Editing an antibody against a DUF3870 protein

Picture an aspartate on a helix, with a lysine on one side and a leucine on the other: a negative charge, a positive charge and a greasy side chain in a row. It lies on today's target, a bacterial DUF3870 domain-containing protein, and our binder is an antibody Fv. Nothing here rests on measurement, since every structure and effect is a prediction.

The target sequence is: MKEIKTVYFISYAKLPNNTSAGALLDYIGLGLYIDYQSGMIEDVAITLLTDEAKLYLKDLMVGFNLHERPLDELVQRIEFHYHGMSQKAIIVVLKAVYERYCHWKKENPTI

We start from this design: VH: QVQLVQSGAEVRKPGASVKVSCKASGDFFGDAAISWVRQAPGQGLEWMGGIIPSKGTINYAQAFQGRVTITANESTSTAYMELSSLRSEDTAIYYCARSLRSQNFFAYWGAGTLVTVSS VL: DIQMTQSPSTLSASIGDRVTITCRASEGISSYLAWYQQKPGKAPKLLIYKASWLFSGAPSRFSGSGSGTDFTLTISSLQPDDFATYYCQQYYSYPFTFGGGTKLEIK

Folding the sequences together gives this model.
Amino acid sequence: MKEIKTVYFISYAKLPNNTSAGALLDYIGLGLYIDYQSGMIEDVAITLLTDEAKLYLKDLMVGFNLHERPLDELVQRIEFHYHGMSQKAIIVVLKAVYERYCHWKKENPTI
Amino acid sequence: QVQLVQSGAEVRKPGASVKVSCKASGDFFGDAAISWVRQAPGQGLEWMGGIIPSKGTINYAQAFQGRVTITANESTSTAYMELSSLRSEDTAIYYCARSLRSQNFFAYWGAGTLVTVSS
Amino acid sequence: DIQMTQSPSTLSASIGDRVTITCRASEGISSYLAWYQQKPGKAPKLLIYKASWLFSGAPSRFSGSGSGTDFTLTISSLQPDDFATYYCQQYYSYPFTFGGGTKLEIK
């Protein structure tokens, strides 16, 4: 039938929180749907942002090839184009997701 | 990697209809837009319309409104384009093309289906 | 409808040349512009999306620039595999529209 060629990796990071005393800790989640054969980011899941910000960040990341290009190029896209309060947290989570993907890939070389 | 496999070449007379299929492999069929693009002999590319199968969202180019019907079947991962009231000017290669999720550029293309309209 | 005007319609160039193809939109499309390469008898192949981002598998000698209405595709050093027809396409608003194409021929 259909052959599934993507894997999904998600991580979370704390956001800066400027609410009142007793403030809630907010976490931003970033998940990548990765075609593990080609290295293509096929989709991105993002939590805790407006729909417009999610679409904008998806616009920056979907289509990037993790096997062909260094992650720093994707980081630089986010740094240049996305100036939200969550920018640094997104970059931290992106790096964490990438490292987990790379570890998984090394542990599963025949896949 | 996504493959788009299109149905074979068709020959029709003017006034008939033709239905071309496009079977997609890979993930996210329902969430990615499937578009139809045609190319007459020696001519450029012309977007005809597209569908997002899971949402049922359909958009047609005005030039084809009323003559083109685009549908999809998620259980078979197949999109269809039917063009009615054929004219000789409709002789062209008809491509299906698929975006990535949340994107509208055409990342993957079928090999095309030649439709010849002649009397 | 947003009209896409490509120039030139035909371009002759030699291996090793730097080649530039332009595309103009009739109204602002931000950066929602794609470039496709098509060889005779084959389907188009995506090279660049979002005006300047190289798609997976596209050679690094291809680059794109521009925003708003004026866009360029550049091939830094022409290779034999690059002789093809190139199309721009806006995907900013429906209906999505293509430029008329630029046929790149060997000189």
């Amino acid at each position: 039938m259909k052959e599934i060629k993507t894997v999904y990796f998600i991580s979370y990071a704390k956001l800066p929180n400027n609410t009142s005393a007793g403030a809630l800790l907010d976490y931003i989640g970033l998940g990548l749907y990765i075609d593990y054969q080609s290295g293509m980011i096929e989709d991105v899941a993002i939590t805790l942002l407006t729909d417009e910000a999610k679409l904008y960040l998806k616009d920056l990341m979907v289509g990037f090839n993790l096997h062909e290009r260094p992650l720093d190029e994707l980081v630089q896209r986010i740094e240049f184009h996305y100036h939200g309060m969550s920018q640094k947290a997104i970059i931290v989570v992106l790096k964490a997701v990438y490292e987990r993907y790379c570890h998984w890939k090394k542990e599963n070389p025949t896949i | 990697q996504v493959q788009l496999v299109q149905s074979g070449a068709e020959v029709r007379k003017p006034g008939a209809s033709v239905k071309v299929s496009c079977k997609a492999s890979g993930d996210f069929f329902g969430d990615a837009a499937i578009s139809w693009v045609r190319q007459a002999p020696g001519q450029g590319l012309e977007w005809m319309g597209g569908i997002i199968p899971s949402k049922g969202t359909i958009n047609y180019a005005q030039a084809f409104q009323g003559r083109v019907t685009i549908t999809a079947n998620e259980s078979t991962s197949t999109a269809y384009m039917e063009l009615s009231s054929l004219r000789s000017e409709d002789t062209a290669i008809y491509y299906c093309a698929r975006s990535l999720r949340s994107q509208n550029f055409f990342a993957y293309w079928g090999a095309g289906t030649l439709v010849t309209v002649s009397s | 409808d947003i009209q896409m005007t490509q120039s030139p319609s035909t371009l002759s160039a030699s291996i090793g040349d730097r080649v530039t193809i332009t595309c103009r939109a009739s109204e602002g499309i931000s950066s929602y512009l794609a470039w496709y390469q098509q060889k005779p008898g084959k389907a188009p192949k995506l090279l660049i999306y979002k005006a300047s981002w190289l798609f997976s598998g596209a050679p690094s000698r291809f680059s794109g620039s521009g925003s708003g209405t004026d866009f360029t595709l550049t091939i830094s050093s022409l290779q034999p595999d690059d002789f093809a027809t190139y199309y721009c396409q806006q995907y900013y608003s429906y209906p999505f529209t293509f430029g008329g194409g630029t046929k790149l021929e060997i000189k």

Numbering is sequential along each chain. Antibody residues carry VH or VL, and the others belong to the target, including our aspartate, D59. In each round a script edits the best design so far, which we call the template, and we compare the two.

Round one is VH S102F, in CDR-H3, where the serine only grazes the target's D43 and K58. The variant scores far below the template. It has no reliable docking arrangement, so we can only infer that a purely hydrophobic ring sits badly between two charged side chains.

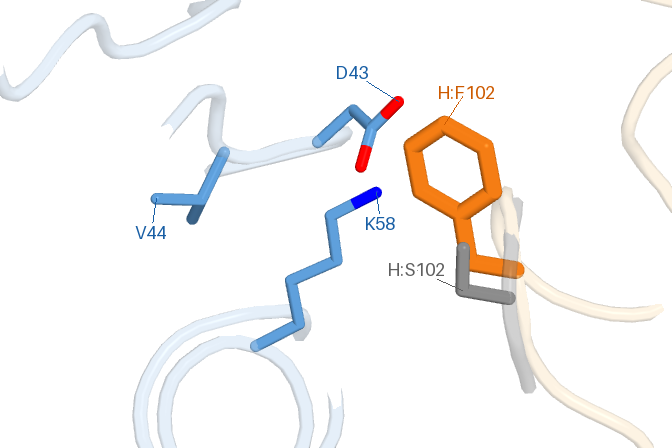
VH S102F laid onto the earlier pose near D43 and K58, with the old side chain gray, the new one orange and the target's residues blue. Here and below, any dashes link polar atoms that lie close in one sampled model; the text counts only contacts that most of the models share.

Round two takes us to CDR-L2 for VL S56P. The serine lies against N65 and hydrogen-bonds to both N65 and E68. The predicted effect is strongly negative, and the binding mode becomes uncertain. Proline has neither a hydroxyl nor a backbone NH to donate, and it may also distort the loop.

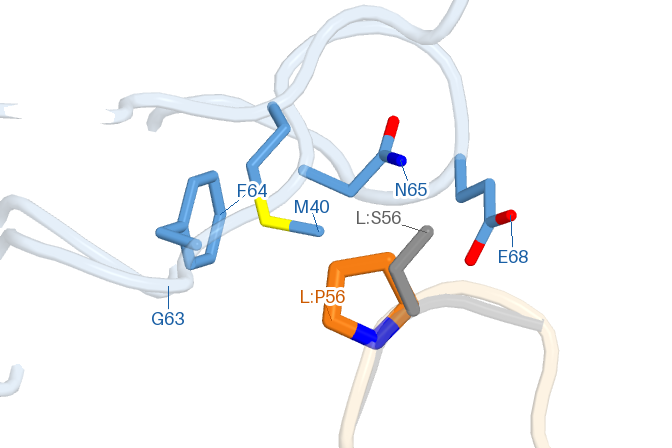
VL S56P laid onto the earlier pose, near N65 and E68.

In round three, VH F28H replaces a CDR-H1 phenylalanine that rests on T6 and Y33. This is predicted to impair binding. No dependable pose emerges; perhaps the smaller, more polar ring covers this surface less well.

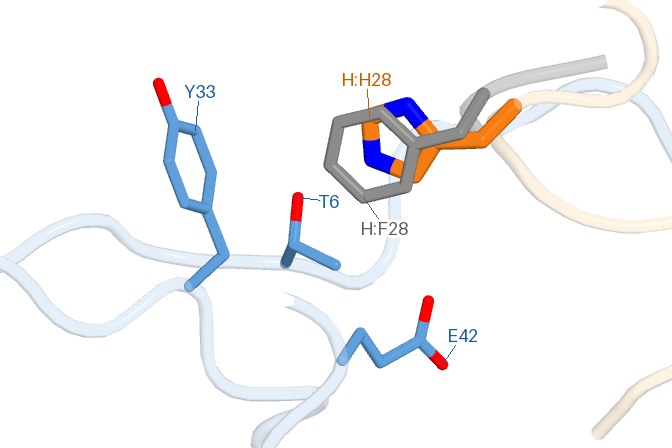
VH F28H with the target's T6, Y33 and E42.

Round four pairs VL Y32E with VL K50R. The tyrosine, in CDR-L1, brushes D59, while the lysine, in CDR-L2, forms a salt bridge with it. Together they score below the template, with no trustworthy placement on the target. A glutamate near D59 could be repelled, but we cannot separate the two edits.

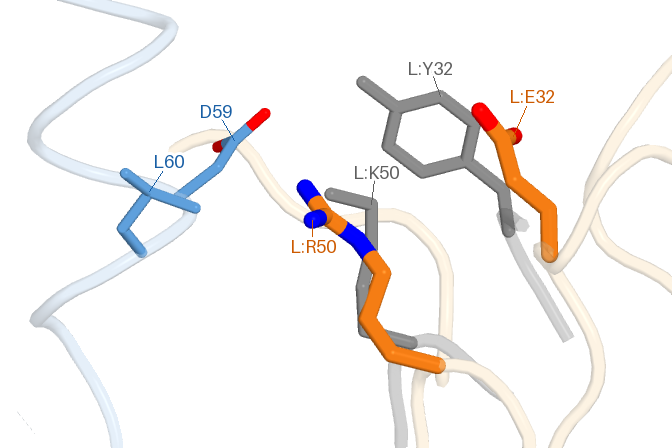
VL Y32E and VL K50R near D59 and L60.

Round five, VL unchanged, tries VH L100F at a CDR-H3 leucine that leans on V62. The predicted effect is negative. The complex is too uncertain to read contacts from, though a rigid ring may not fit where the branched leucine does.

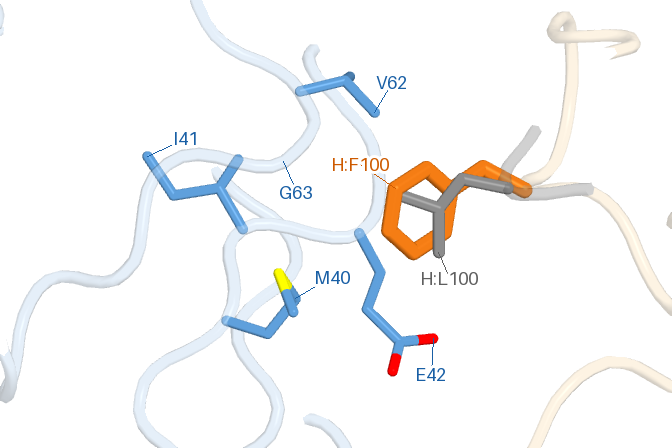
VH L100F with the target's M40 and V62.

Round six is VL L54Y, in CDR-L2, where the leucine hardly reaches R69. The edit is predicted to improve binding, and we carry it into the template. The tyrosine now lies against R69, although VL S56 gives up its packing with N65. An aromatic face is a good partner for arginine's flat, charged tip, which probably explains the gain.

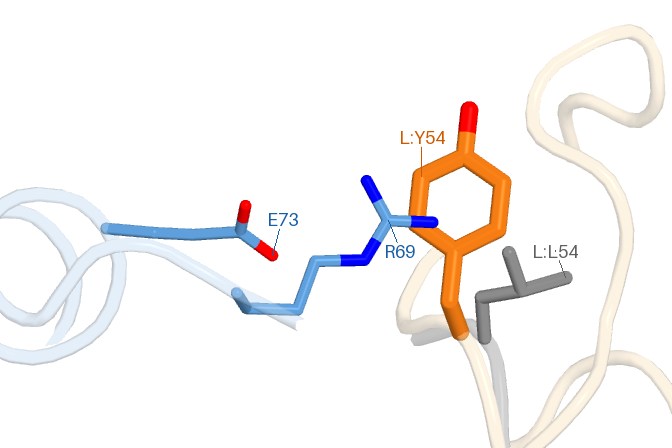
VL L54Y beside R69 and E73.

Round seven makes two edits in CDR-H3, VH R101E and VH Q103R. The arginine lies along D43 and forms a salt bridge with it. The glutamine touches V62 and, in this template, hydrogen-bonds to the backbone of D59 and V62. The pair scores far below the template and finds no convincing pose. Acid facing acid at D43 looks unfavorable, but either edit could be responsible.

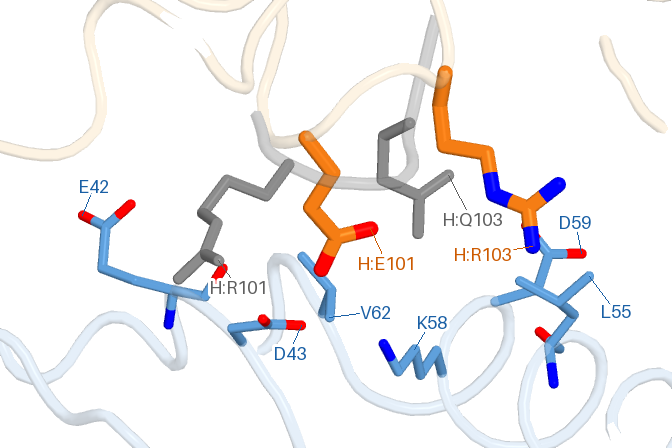
VH R101E and VH Q103R laid onto the earlier pose, near D43, D59 and V62.

Round eight tests VH Q103R alone, replacing that same backbone-bonding glutamine. It is predicted to impair binding severely, again leaving the docking unresolved. Arginine is probably too long to reproduce the amide's close fit. This edit suffices for a large loss, so round seven tells us little about VH R101E.

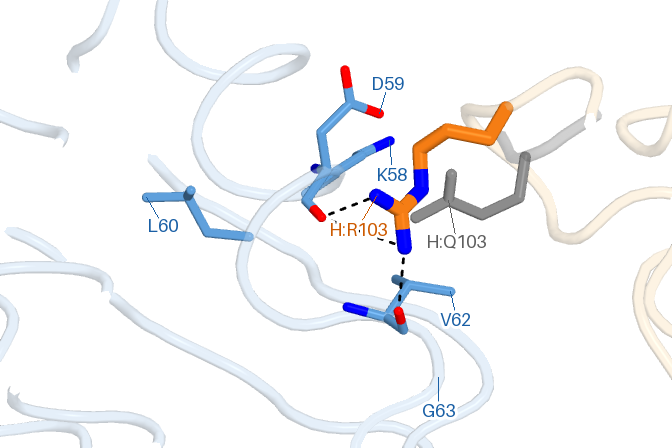
VH Q103R near K58, D59 and V62.

With round nine we return to the serine that skims D43 and K58, this time with VH S102H. The variant scores above the template and replaces it. Histidine hydrogen-bonds to both residues and rests against K58, while elsewhere VH D27 loses a hydrogen bond to the backbone of K5. Recall the phenylalanine here: the difference is likely that histidine can both donate and accept hydrogen bonds, which suits a spot between an acid and a base.

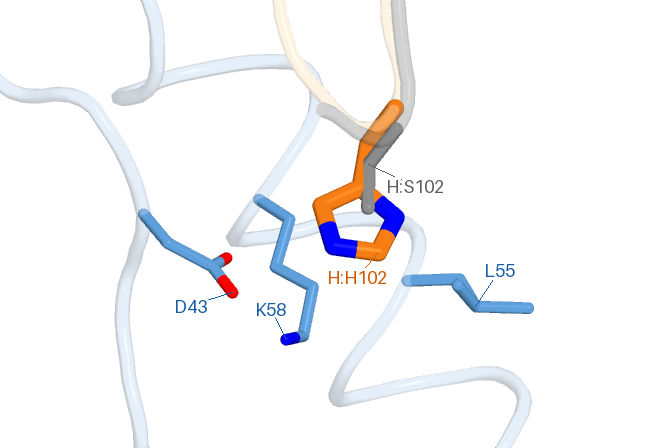
VH S102H with D43, L55 and K58.

Round ten is VL Y32F. In the current template, this tyrosine hydrogen-bonds to D59. The predicted effect is large and negative. Phenylalanine makes only glancing contact with the aspartate, and since the edit removes just the hydroxyl, that hydrogen bond appears to matter a great deal.

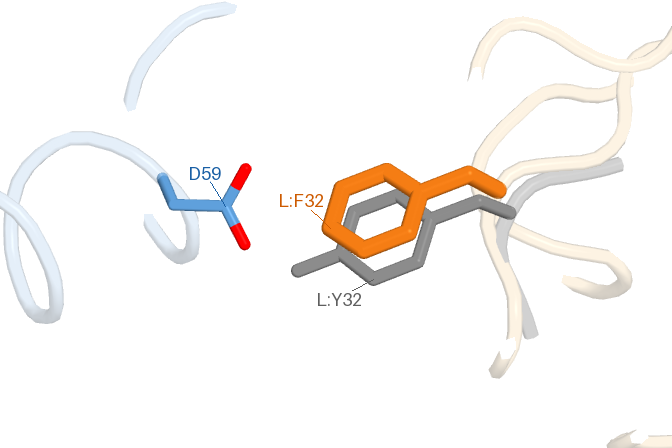
VL Y32F and the target's D59.

Round eleven, VL Y32Q, swaps the same D59-bonded tyrosine for an amide. It scores below the template. The glutamine holds no lasting contact with the target, VH F28 comes away from Y33, and VL Y49 loses a hydrogen bond to R77. Polarity alone seems insufficient; the ring probably delivers the hydroxyl to the right place.

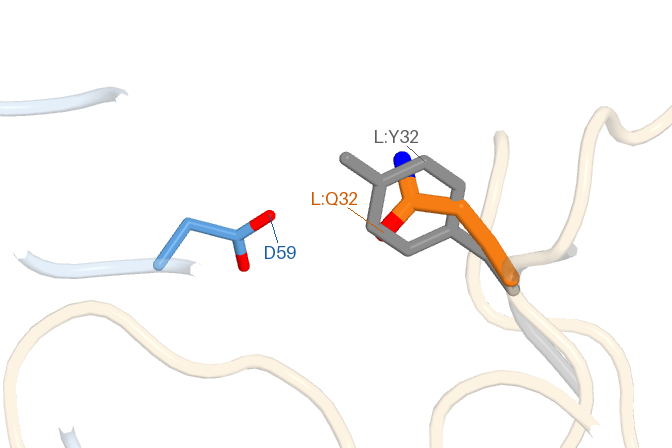
VL Y32Q and the target's D59.

Round twelve combines VH G26N, at a CDR-H1 glycine that just meets E3 and I4, with VH R101H, at the arginine paired with D43. The combination is predicted to impair binding greatly, and its pose is unreliable. A shorter, mostly neutral histidine would struggle to keep the salt bridge, but losing glycine's flexibility may contribute too.

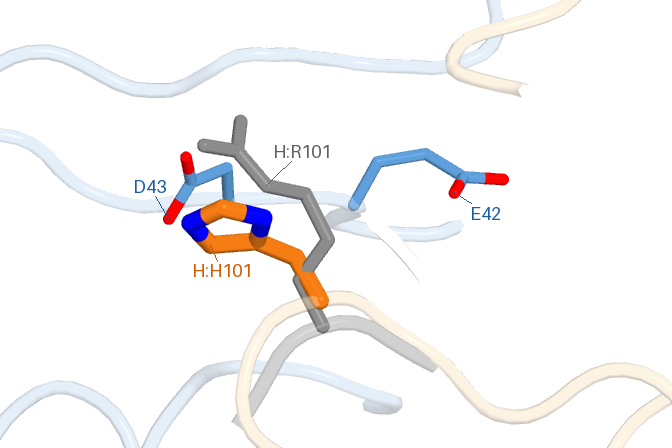
VH R101H near E42 and D43.

Round thirteen brings VH F28Y together with VL K50R. The phenylalanine currently contacts T6, Y33 and E42, and the lysine is salt-bridged to D59. The predicted effect is positive, so both edits join the template. The tyrosine keeps only the E42 contact, and the arginine preserves the salt bridge. These contacts do not explain the gain, and neither edit can claim it alone. Still, arginine is tolerated here, which points suspicion at VL Y32E in round four.

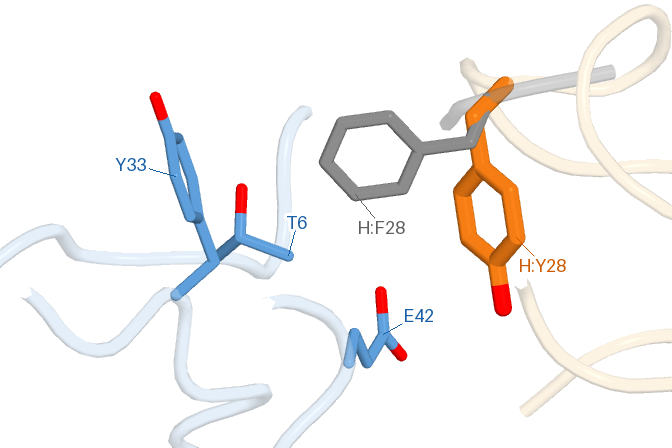
VH F28Y with T6, Y33 and E42.

In round fourteen, VL W53Y changes a CDR-L2 tryptophan that spans L60 and R77. The result scores below the template. Tyrosine stays against R77 but loses L60, suggesting that the broader double ring covers these helical residues better.

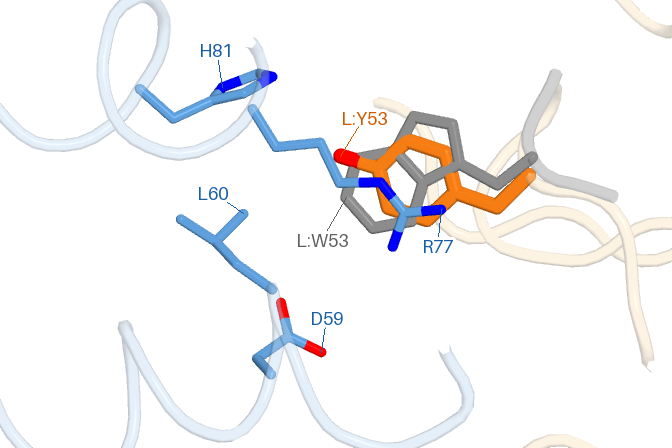
VL W53Y near L60, R77 and H81.

Round fifteen tries VL W53F at the same tryptophan across L60 and R77. This is predicted to impair binding as well. Phenylalanine reaches both partners, yet VH L100 loses contact with M40, and VL Y49 loses its hydrogen bond to the G63 backbone. A smaller ring may let the wider interface shift.

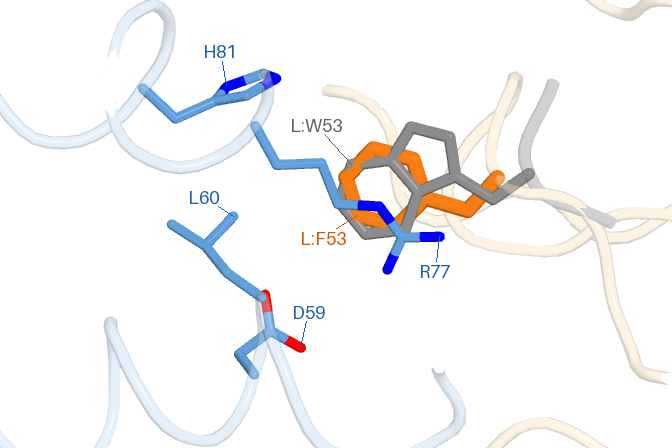
VL W53F near L60, R77 and H81.

Round sixteen is VH L100Y, where the leucine now nestles against both M40 and V62. The variant scores far below the template, and no credible binding geometry appears. Taken with phenylalanine, this suggests that the hydrophobic patch has little room for an aromatic ring.

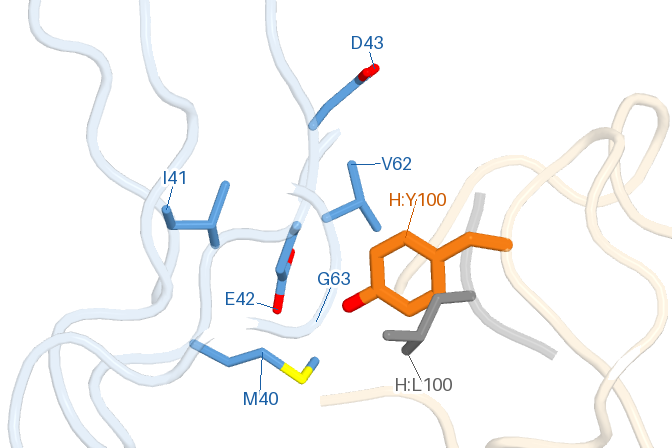
VH L100Y near M40, E42 and V62.

Round seventeen, VL Y54F, removes the hydroxyl from the tyrosine lying against R69. The predicted effect is neutral, and the template keeps its tyrosine. Phenylalanine makes the same contact, so the ring seems to be what counts at this position.

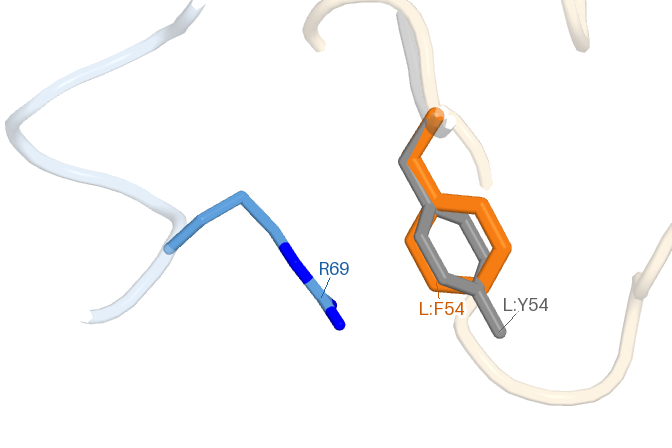
VL Y54F beside R69.

Round eighteen changes only the arginine salt-bridged to D43, with VH R101Q. It scores below the template. Glutamine still touches D43, but the salt bridge is gone, which suggests that the positive charge adds something mere contact cannot.

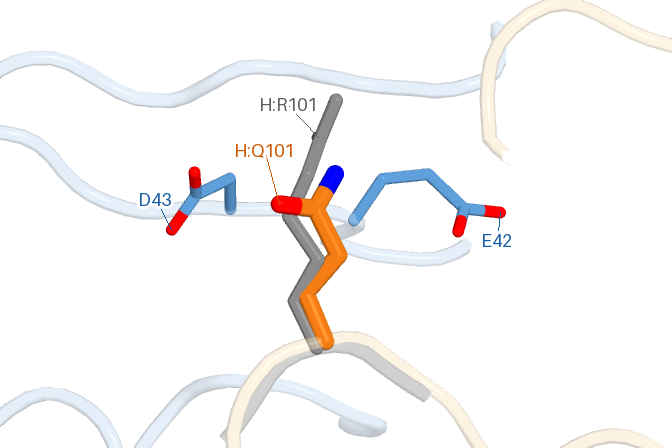
VH R101Q near E42 and D43.

The best design overall is therefore the template from round thirteen, carrying VH F28Y, VH S102H, VL K50R and VL L54Y. It scores far above the starting design, and its interface is predicted with confidence.

Here is its sequence: VH: QVQLVQSGAEVRKPGASVKVSCKASGDYFGDAAISWVRQAPGQGLEWMGGIIPSKGTINYAQAFQGRVTITANESTSTAYMELSSLRSEDTAIYYCARSLRHQNFFAYWGAGTLVTVSS VL: DIQMTQSPSTLSASIGDRVTITCRASEGISSYLAWYQQKPGKAPKLLIYRASWYFSGAPSRFSGSGSGTDFTLTISSLQPDDFATYYCQQYYSYPFTFGGGTKLEIK

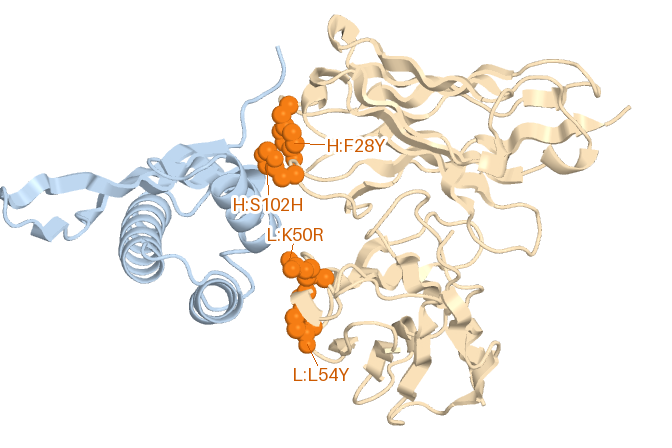
The whole final complex, with the target pale blue, the binder pale orange and the side chains that differ from the start as orange spheres.

So what does this target want? The predictions favor precise partners for its aspartates. For D59, that means a tyrosine hydroxyl from VL 32 and a positive charge from VL 50, with glutamine at VH 103 bonding to the backbone there and at V62. For D43, it means arginine at VH 101 and a hydrogen-bonding histidine at VH 102, which also rests against K58.

Around these, the predictions favor leucine at VH 100 against M40 and V62, tryptophan at VL 53 across L60 and R77, and either tyrosine or phenylalanine at VL 54 against R69. Serine at VL 56 supplies a hydrogen bond to N65. Tyrosine at VH 28 sits well by E42, though its benefit appears only in company with VL K50R.

They disfavor aromatic rings at VH 100, phenylalanine at VH 102, arginine at VH 103, histidine at VH 28, proline at VL 56 and smaller rings at VL 53. And where a charge or a hydroxyl already meets one of those aspartates, the predictions favor keeping it.